# Reshaping a nanobody against a DUF3224 domain-containing protein

The surface this binder covers is a stretch of β-strands and adjoining loops on a DUF3224 domain-containing protein, where aliphatic and aromatic side chains lie among glycines and polar residues. The binder is a 112-residue nanobody (VHH).

Target sequence, possibly one domain of the protein: MSENPRLPAACLLLALAVAGGVSPGARAAEPPSSPPPAREAPMTQHAQGLFDVKLSPLDLHDKAGGDARRGRMALDKTFHGDLDATGSGEMLTAAGDAQGSAGYVAIERVTGTLHGRSGSFALQHSGTLTRGTPELSITVVPDSGTGALAGISGRMTITISDGKHHYDFRYTLPQP

Starting nanobody: EVQLVESGGGLVQAGGSLRLSCVASGITSGSHYMAWYRQPPGNERDWVATIGPFYISYADSVKGRFTVSRDNAKNTLYLQMNSLEPEDTATYYCWDDNNKIWGQGTLVTVSS

Predicted starting complex, target first:
């Protein structure tokens, strides 16, 4: 996916030799001392909107005996706006001993359209709350894109304002 | 030992409002997931709403009418229920997902 820039000084002077060795009628390779023509880098795009989420408790594998501070939930989302899609997955949670401290991880698959392109991709979440201070990472699972979203990479942030969940999804797709 | 006690149920006319409370006794964390469920007469317990540190979620049937919230200073979970309909008649339970315990329930009756 990454397409970019290497200008090794050692390779660069092969242009001198190549210019002398090219046959008429054959396209000479660009010398190693000059970079290939810059490919257009994938542009970071922004998708925004609201989402609804349903969290439904599920049983833990180990039933969380005497330490009942862990949880498991089904995660079902409906995304509106630039991402018009559904999300389906699960989350695992743990609460810390200190008030306001907790963590979660989740995996979900998102299926629908993104700026009019149909396909799917997976998101992975890692969230922590440290005595009230949140940190949240939501990124595309590598190589999880399908259909018109094959090769998608990106990161999502979420916020809650007035009881509504907002997303900002910053993503790239490979150039055609 | 953590116990959950719901209150605030009662009889209300359609279109009215009620606020349910769920008071937790014992040591609790304001960072874990809690939920409201309801059991209509003669039916199974249905999920209503969940609140946690990163997400708040609602069943489709109550979205826009019900609001879940917490007051950590009082160890209390709330359910504000507006625009009540007869279909909202049920016993309402709170659930603490960390401790895996239910409250005893509070009855809400919505008359036509």

Every structure and outcome here comes from computation, and none from an assay. Residues are numbered sequentially along each chain, without an antibody numbering scheme. Each round makes replacements in the reference, the best design so far, and is judged against it.

## Round 1: K100T

If the binder takes on K100T in CDR3, its engagement with the target will likely be preserved. K100 rests against target A68 and hydrogen-bonds to the backbone of target R70, while the shorter threonine keeps no lasting contact. The binder moves and its W95 meets target P57, which may offset the loss. The starting design remains the reference.

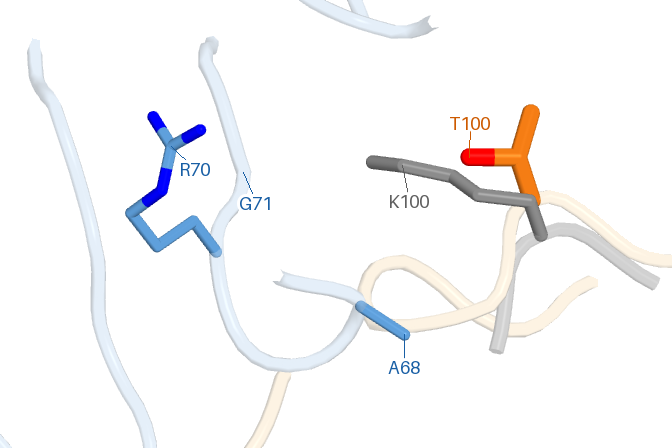
K100T near target A68, R70 and G71, with the old side chain gray, the new one orange and target residues blue. Here and below, any dashes link polar atoms that lie close in one sampled model; the text goes by what most predictions agree on, which may be fewer bonds.

## Round 2: I56H

The I56H variant, modelled with the target, seems about equal as a binder. This CDR2 position hydrogen-bonds to target H165 through its backbone, before and after, despite some movement of the binder. A main-chain bond plausibly depends little on the side chain. I56 stays.

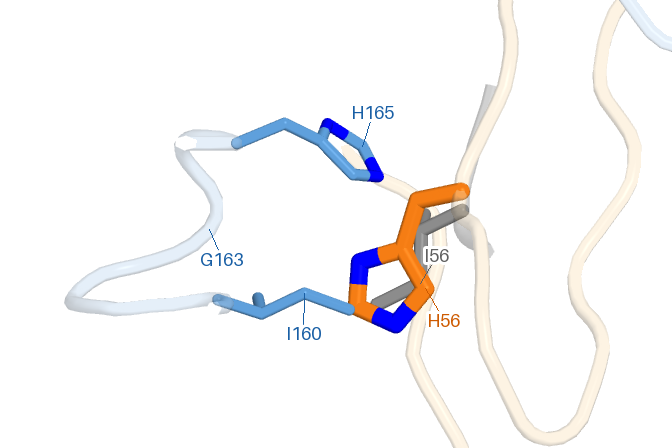
I56H beside target I160, G163 and H165.

## Round 3: S31Q

Versus the reference, S31Q in CDR1 is predicted to bind worse. S31 lies against target G100 and hydrogen-bonds to the backbone of target S101; with glutamine, the binder cannot be placed reliably. Serine bonds at short range, and a longer side chain probably does not fit so close to this loop. S31 stays.

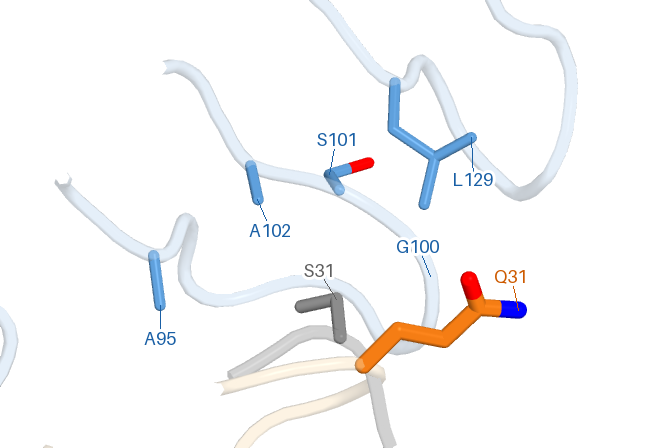
S31Q laid onto the reference pose, near target A95, G100 and S101.

## Round 4: Y33L

With Y33L in CDR1, engagement will likely be impaired. Y33 leans on target M91, whereas the leucine variant has no dependable binding position. Hydrophobic character alone apparently cannot stand in for the tyrosine. The replacement is dropped.

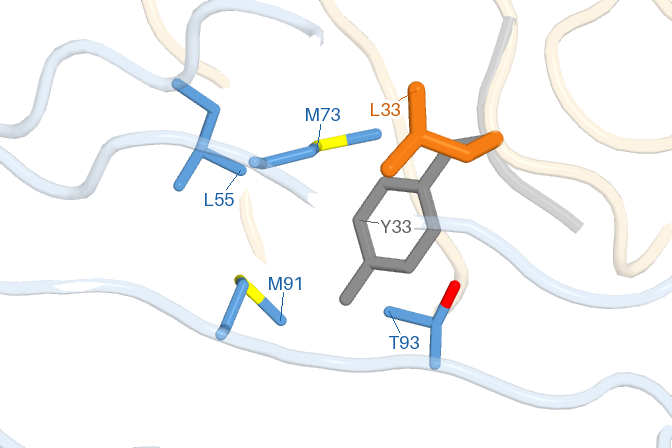
Y33L laid onto the reference pose, near target M73, M91 and T93.

## Round 5: Y33N

The modelled Y33N variant is seemingly a stronger binder. Asparagine gives up the contact with target M91 and only grazes target M73 and T93, but the whole binder resettles. Its T28 now meets target Q99, and the backbones of its S29 and G30 hydrogen-bond to that residue. Binder P53, Y55 and S57 lose their contacts with target L129, I158 and K54, respectively.

The gain probably comes from this new seating of CDR1. Leucine is about as large as asparagine and fared worse, so polarity or shape may matter as well as size. Y33N becomes the reference.

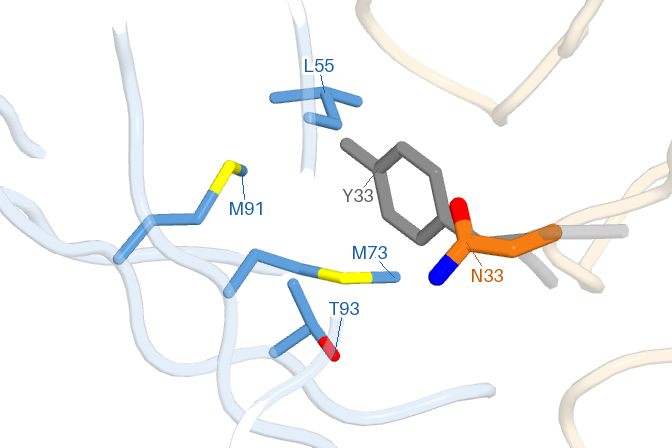
Y33N near target M73, M91 and T93.

## Round 6: F54Y

Against the reference, F54Y in CDR2 is predicted to bind far worse. F54 lies across target A102, G103, Y104, G127, T128 and L129, a patch where glycines let a flat ring approach the strands closely. With tyrosine the placement becomes uncertain, suggesting that the added hydroxyl lacks either room or a bonding partner. F54 stays.

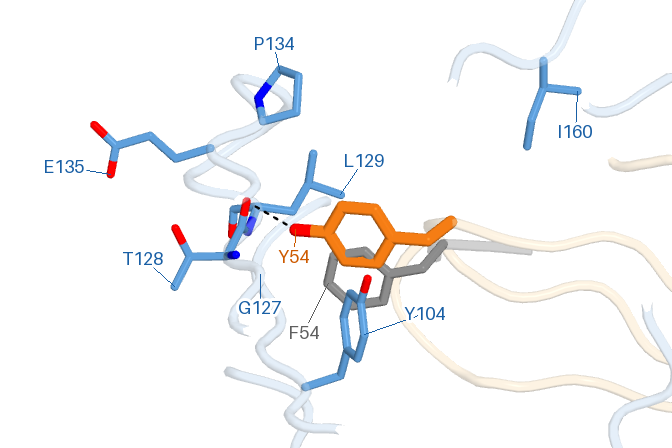
F54Y near target Y104, G127, T128 and L129.

## Round 7: G30N/H32A

If CDR1 takes on G30N/H32A, engagement will likely be greatly impaired. The G30 backbone bonds to target Q99, and H32 just brushes target A95. The variant settles into no reliable arrangement. Glycine may allow a turn that the loop needs, or histidine may support the loop's shape, but the two effects cannot be separated. Neither replacement is kept.

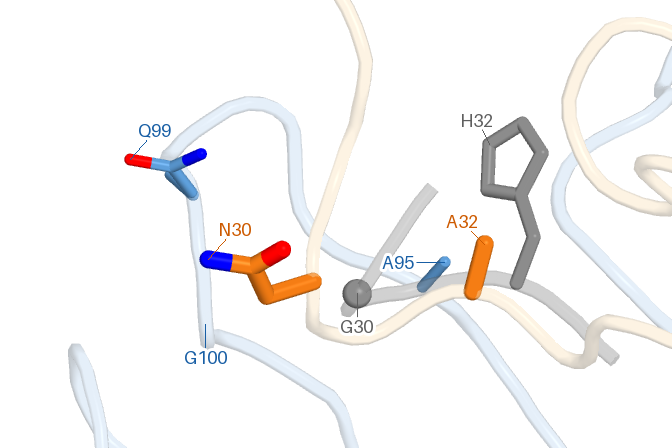
G30N/H32A near target A95, Q99 and G100.

## Round 8: S57L/N98W

The S57L/N98W variant looks like a weaker binder in the model. In CDR2, S57 touches target V53, and leucine extends this to target K54 and L55. In CDR3, N98 skims target A68, R69 and A95, while tryptophan sits against target Q99 and G100 instead. The binder docks differently, so the added bulk may cost a better overall fit, though either replacement could be responsible. The reference is unchanged.

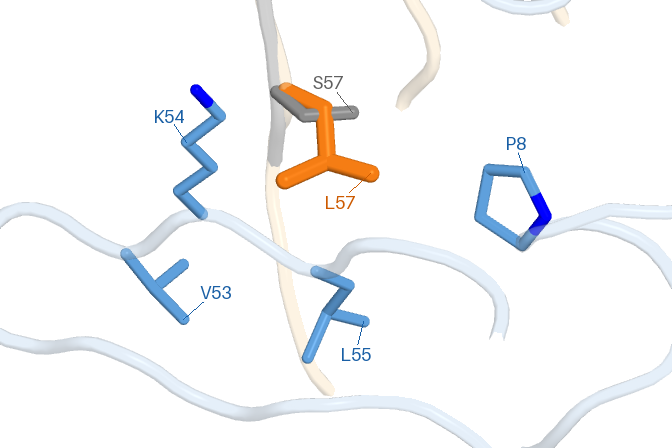
S57L near target V53, K54 and L55, with the reference binder laid onto the new pose.

## Round 9: Y55E/S57N/D97A

Versus the reference, Y55E/S57N/D97A is expected to bind far worse. In CDR2, Y55 nestles among target F51, V53, L55, K77, M91 and Y104 and hydrogen-bonds to target Y104 and H125. Binder S57 touches target V53, and D97 in CDR3 lightly contacts target P57 and M73. The variant cannot be placed with confidence. Putting a carboxylate in the largely hydrophobic site of Y55 is the likeliest cause, although it is not tested alone. All three are dropped.

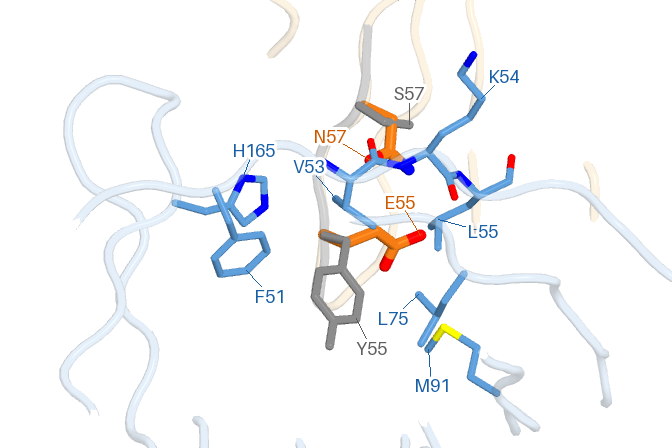
Y55E/S57N laid onto the reference pose, near target F51, V53, L55 and M91.

## Round 10: P53S

With P53S in CDR2, engagement will likely fall sharply. P53 rests on target A102, and the serine variant finds no well-defined position. Such a small contact hardly explains so large a loss; proline's rigidity may also hold the neighbouring binder rings, F54 and Y55, in place. P53 stays.

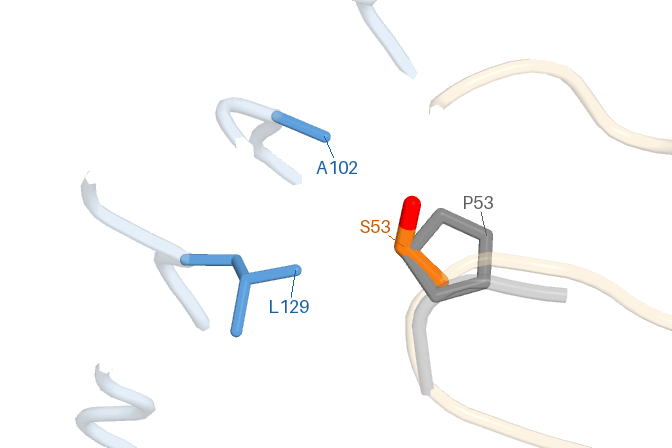
P53S beside target A102 and L129.

## Round 11: T28S/Y55F

Modelled in complex, T28S/Y55F appears to be a stronger binder. In CDR1, T28 touches target A98 and Q99; serine keeps Q99 and adds a hydrogen bond to the backbone of target D97. In CDR2, phenylalanine retains target F51, V53, M91 and Y104, but loses tyrosine's hydrogen bonds and its contacts with target L55 and K77. The ring thus seems more important than the hydroxyl, though the gain could belong to either replacement. Both enter the reference.

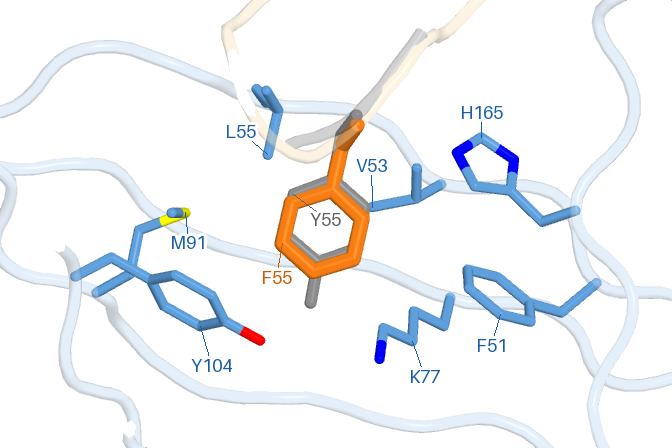
Y55F among target F51, V53, M91 and Y104.

## Round 12: D97E/N98Y/N99S

Compared with the reference, D97E/N98Y/N99S in CDR3 is predicted to bind better. Binder D97 only brushes target P57 and M73, while the longer glutamate rests against M73. Binder N98 hydrogen-bonds to the backbone of target A68; tyrosine instead lies along target R69, R70, G71 and A95 and bonds to target T93. Position 99 loses a faint contact with target A68, and binder K63 parts from target D52.

The tyrosine's broad contact and polar tip offer a plausible explanation, but no variant isolates it. All three replacements are carried forward.

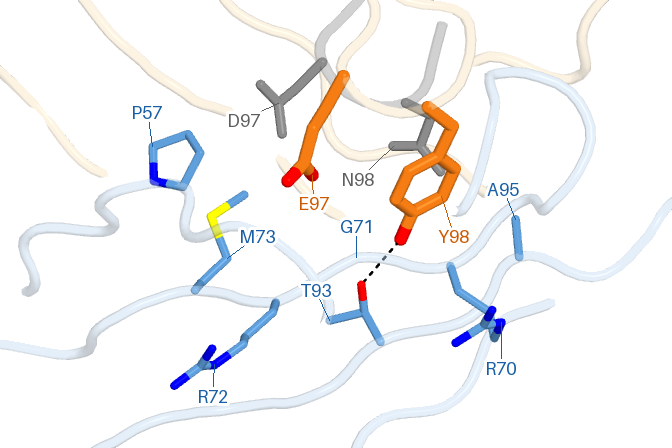
D97E/N98Y near target R70, G71, M73, T93 and A95.

## Round 13: T50E

If the binder takes on T50E in CDR2, engagement will likely be severely impaired. T50 grazes target L55, and glutamate grazes both L55 and M73. So small a change in contacts does not explain the result. One possibility is the cost of enclosing a charge beside these nonpolar residues without a partner. T50 stays.

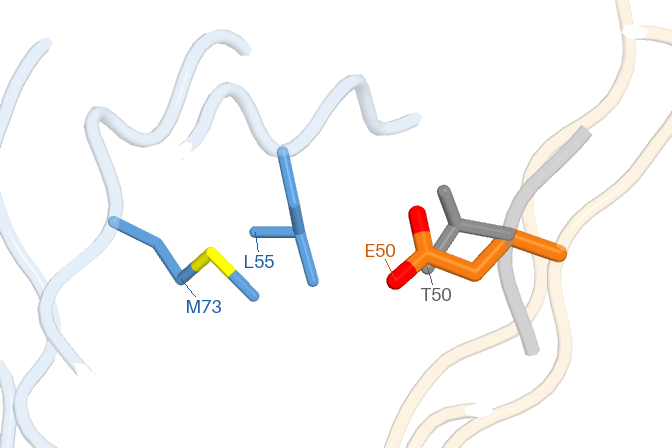
T50E beside target L55 and M73.

## Round 14: G30S/P53L/F54G

The modelled G30S/P53L/F54G variant is seemingly a far weaker binder, with no trustworthy placement. It alters G30 in CDR1, which bonds to target Q99, and P53 in CDR2, which touches target A102. It also removes the F54 ring from the patch around target Y104 and L129. Any of these could contribute, and earlier variants at each position also fared much worse. None is kept.

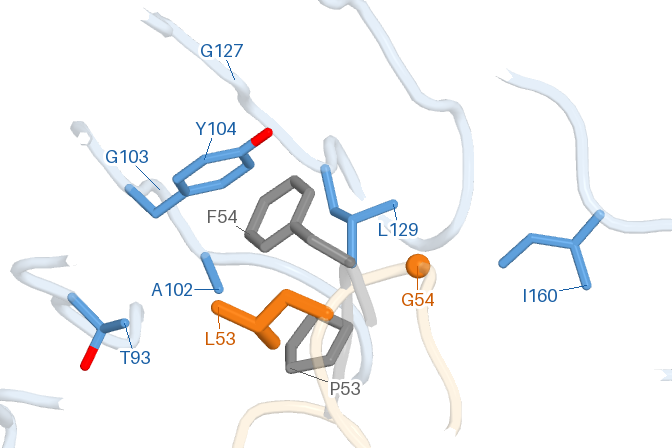
P53L/F54G near target A102, G103, Y104, G127 and L129.

## Round 15: S28T/F55Y/S99N

Versus the reference, S28T/F55Y/S99N is predicted to bind far worse. Binder S28 bonds to the backbone of target D97, F55 sits among target F51, V53, M91 and Y104, and S99 has no persistent contact. After the replacements, the binding position is uncertain. All three restored residues were tolerated together before binder E97 and Y98 arrived, so their effect apparently depends on the rest of the sequence. The contacts do not show why. The reference stands.

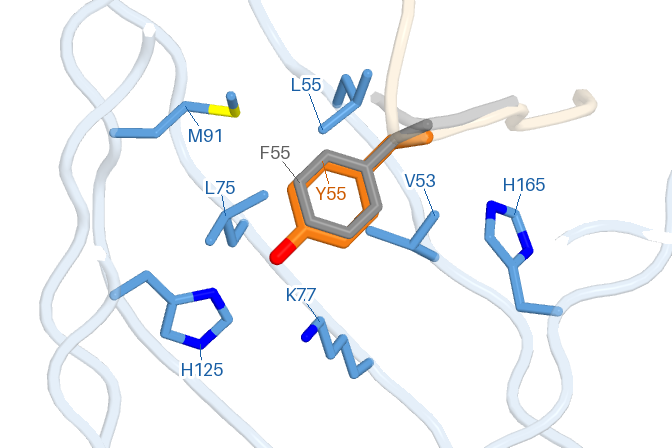
F55Y laid onto the reference pose, near target V53, K77, M91 and H125.

## The final design

The best design comes from round 12 and carries T28S/Y33N/Y55F/D97E/N98Y/N99S. It is predicted to bind far better than the start, with moderate confidence in the modelled interface.

Final nanobody: EVQLVESGGGLVQAGGSLRLSCVASGISSGSHNMAWYRQPPGNERDWVATIGPFFISYADSVKGRFTVSRDNAKNTLYLQMNSLEPEDTATYYCWDEYSKIWGQGTLVTVSS

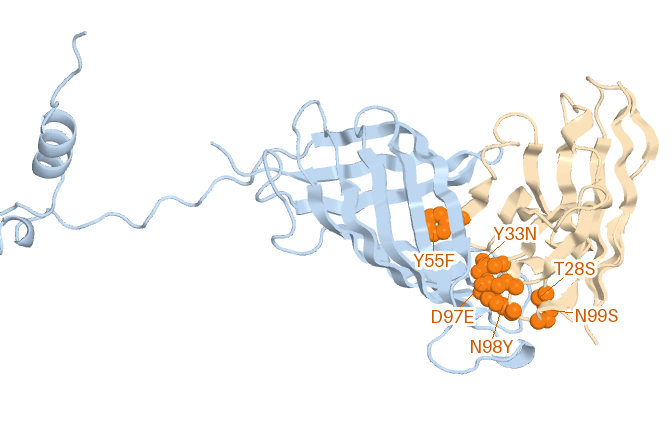
The final complex, with the target pale blue, the binder pale orange and side chains that differ from the start as orange spheres.

## What this target wants

In CDR2, the predictions favor a rigid proline at 53 followed by two aromatic rings: F54 on the target patch around G103, G127 and L129, and F55 among target F51, V53, M91 and Y104. Position 56 bonds through its backbone and accepts isoleucine or histidine.

In CDR1, they favor small residues at 28 to 31, which hydrogen-bond to the target loop from D97 to S101, and asparagine at 33. Framework N72 and N75 of the binder also bond to target Q99. In CDR3, the favored combination sets E97 against target M73 and extends Y98 from target R69–G71 to T93. Binder K100 appears dispensable, at least in the starting design.

The predictions argue against glutamine at binder position 31, leucine at 33, glutamate at 50, serine at 53 and tyrosine at 54. Replacing G30, putting a charge at 55 and adding bulk at 57 also look risky, though each is seen only alongside other replacements.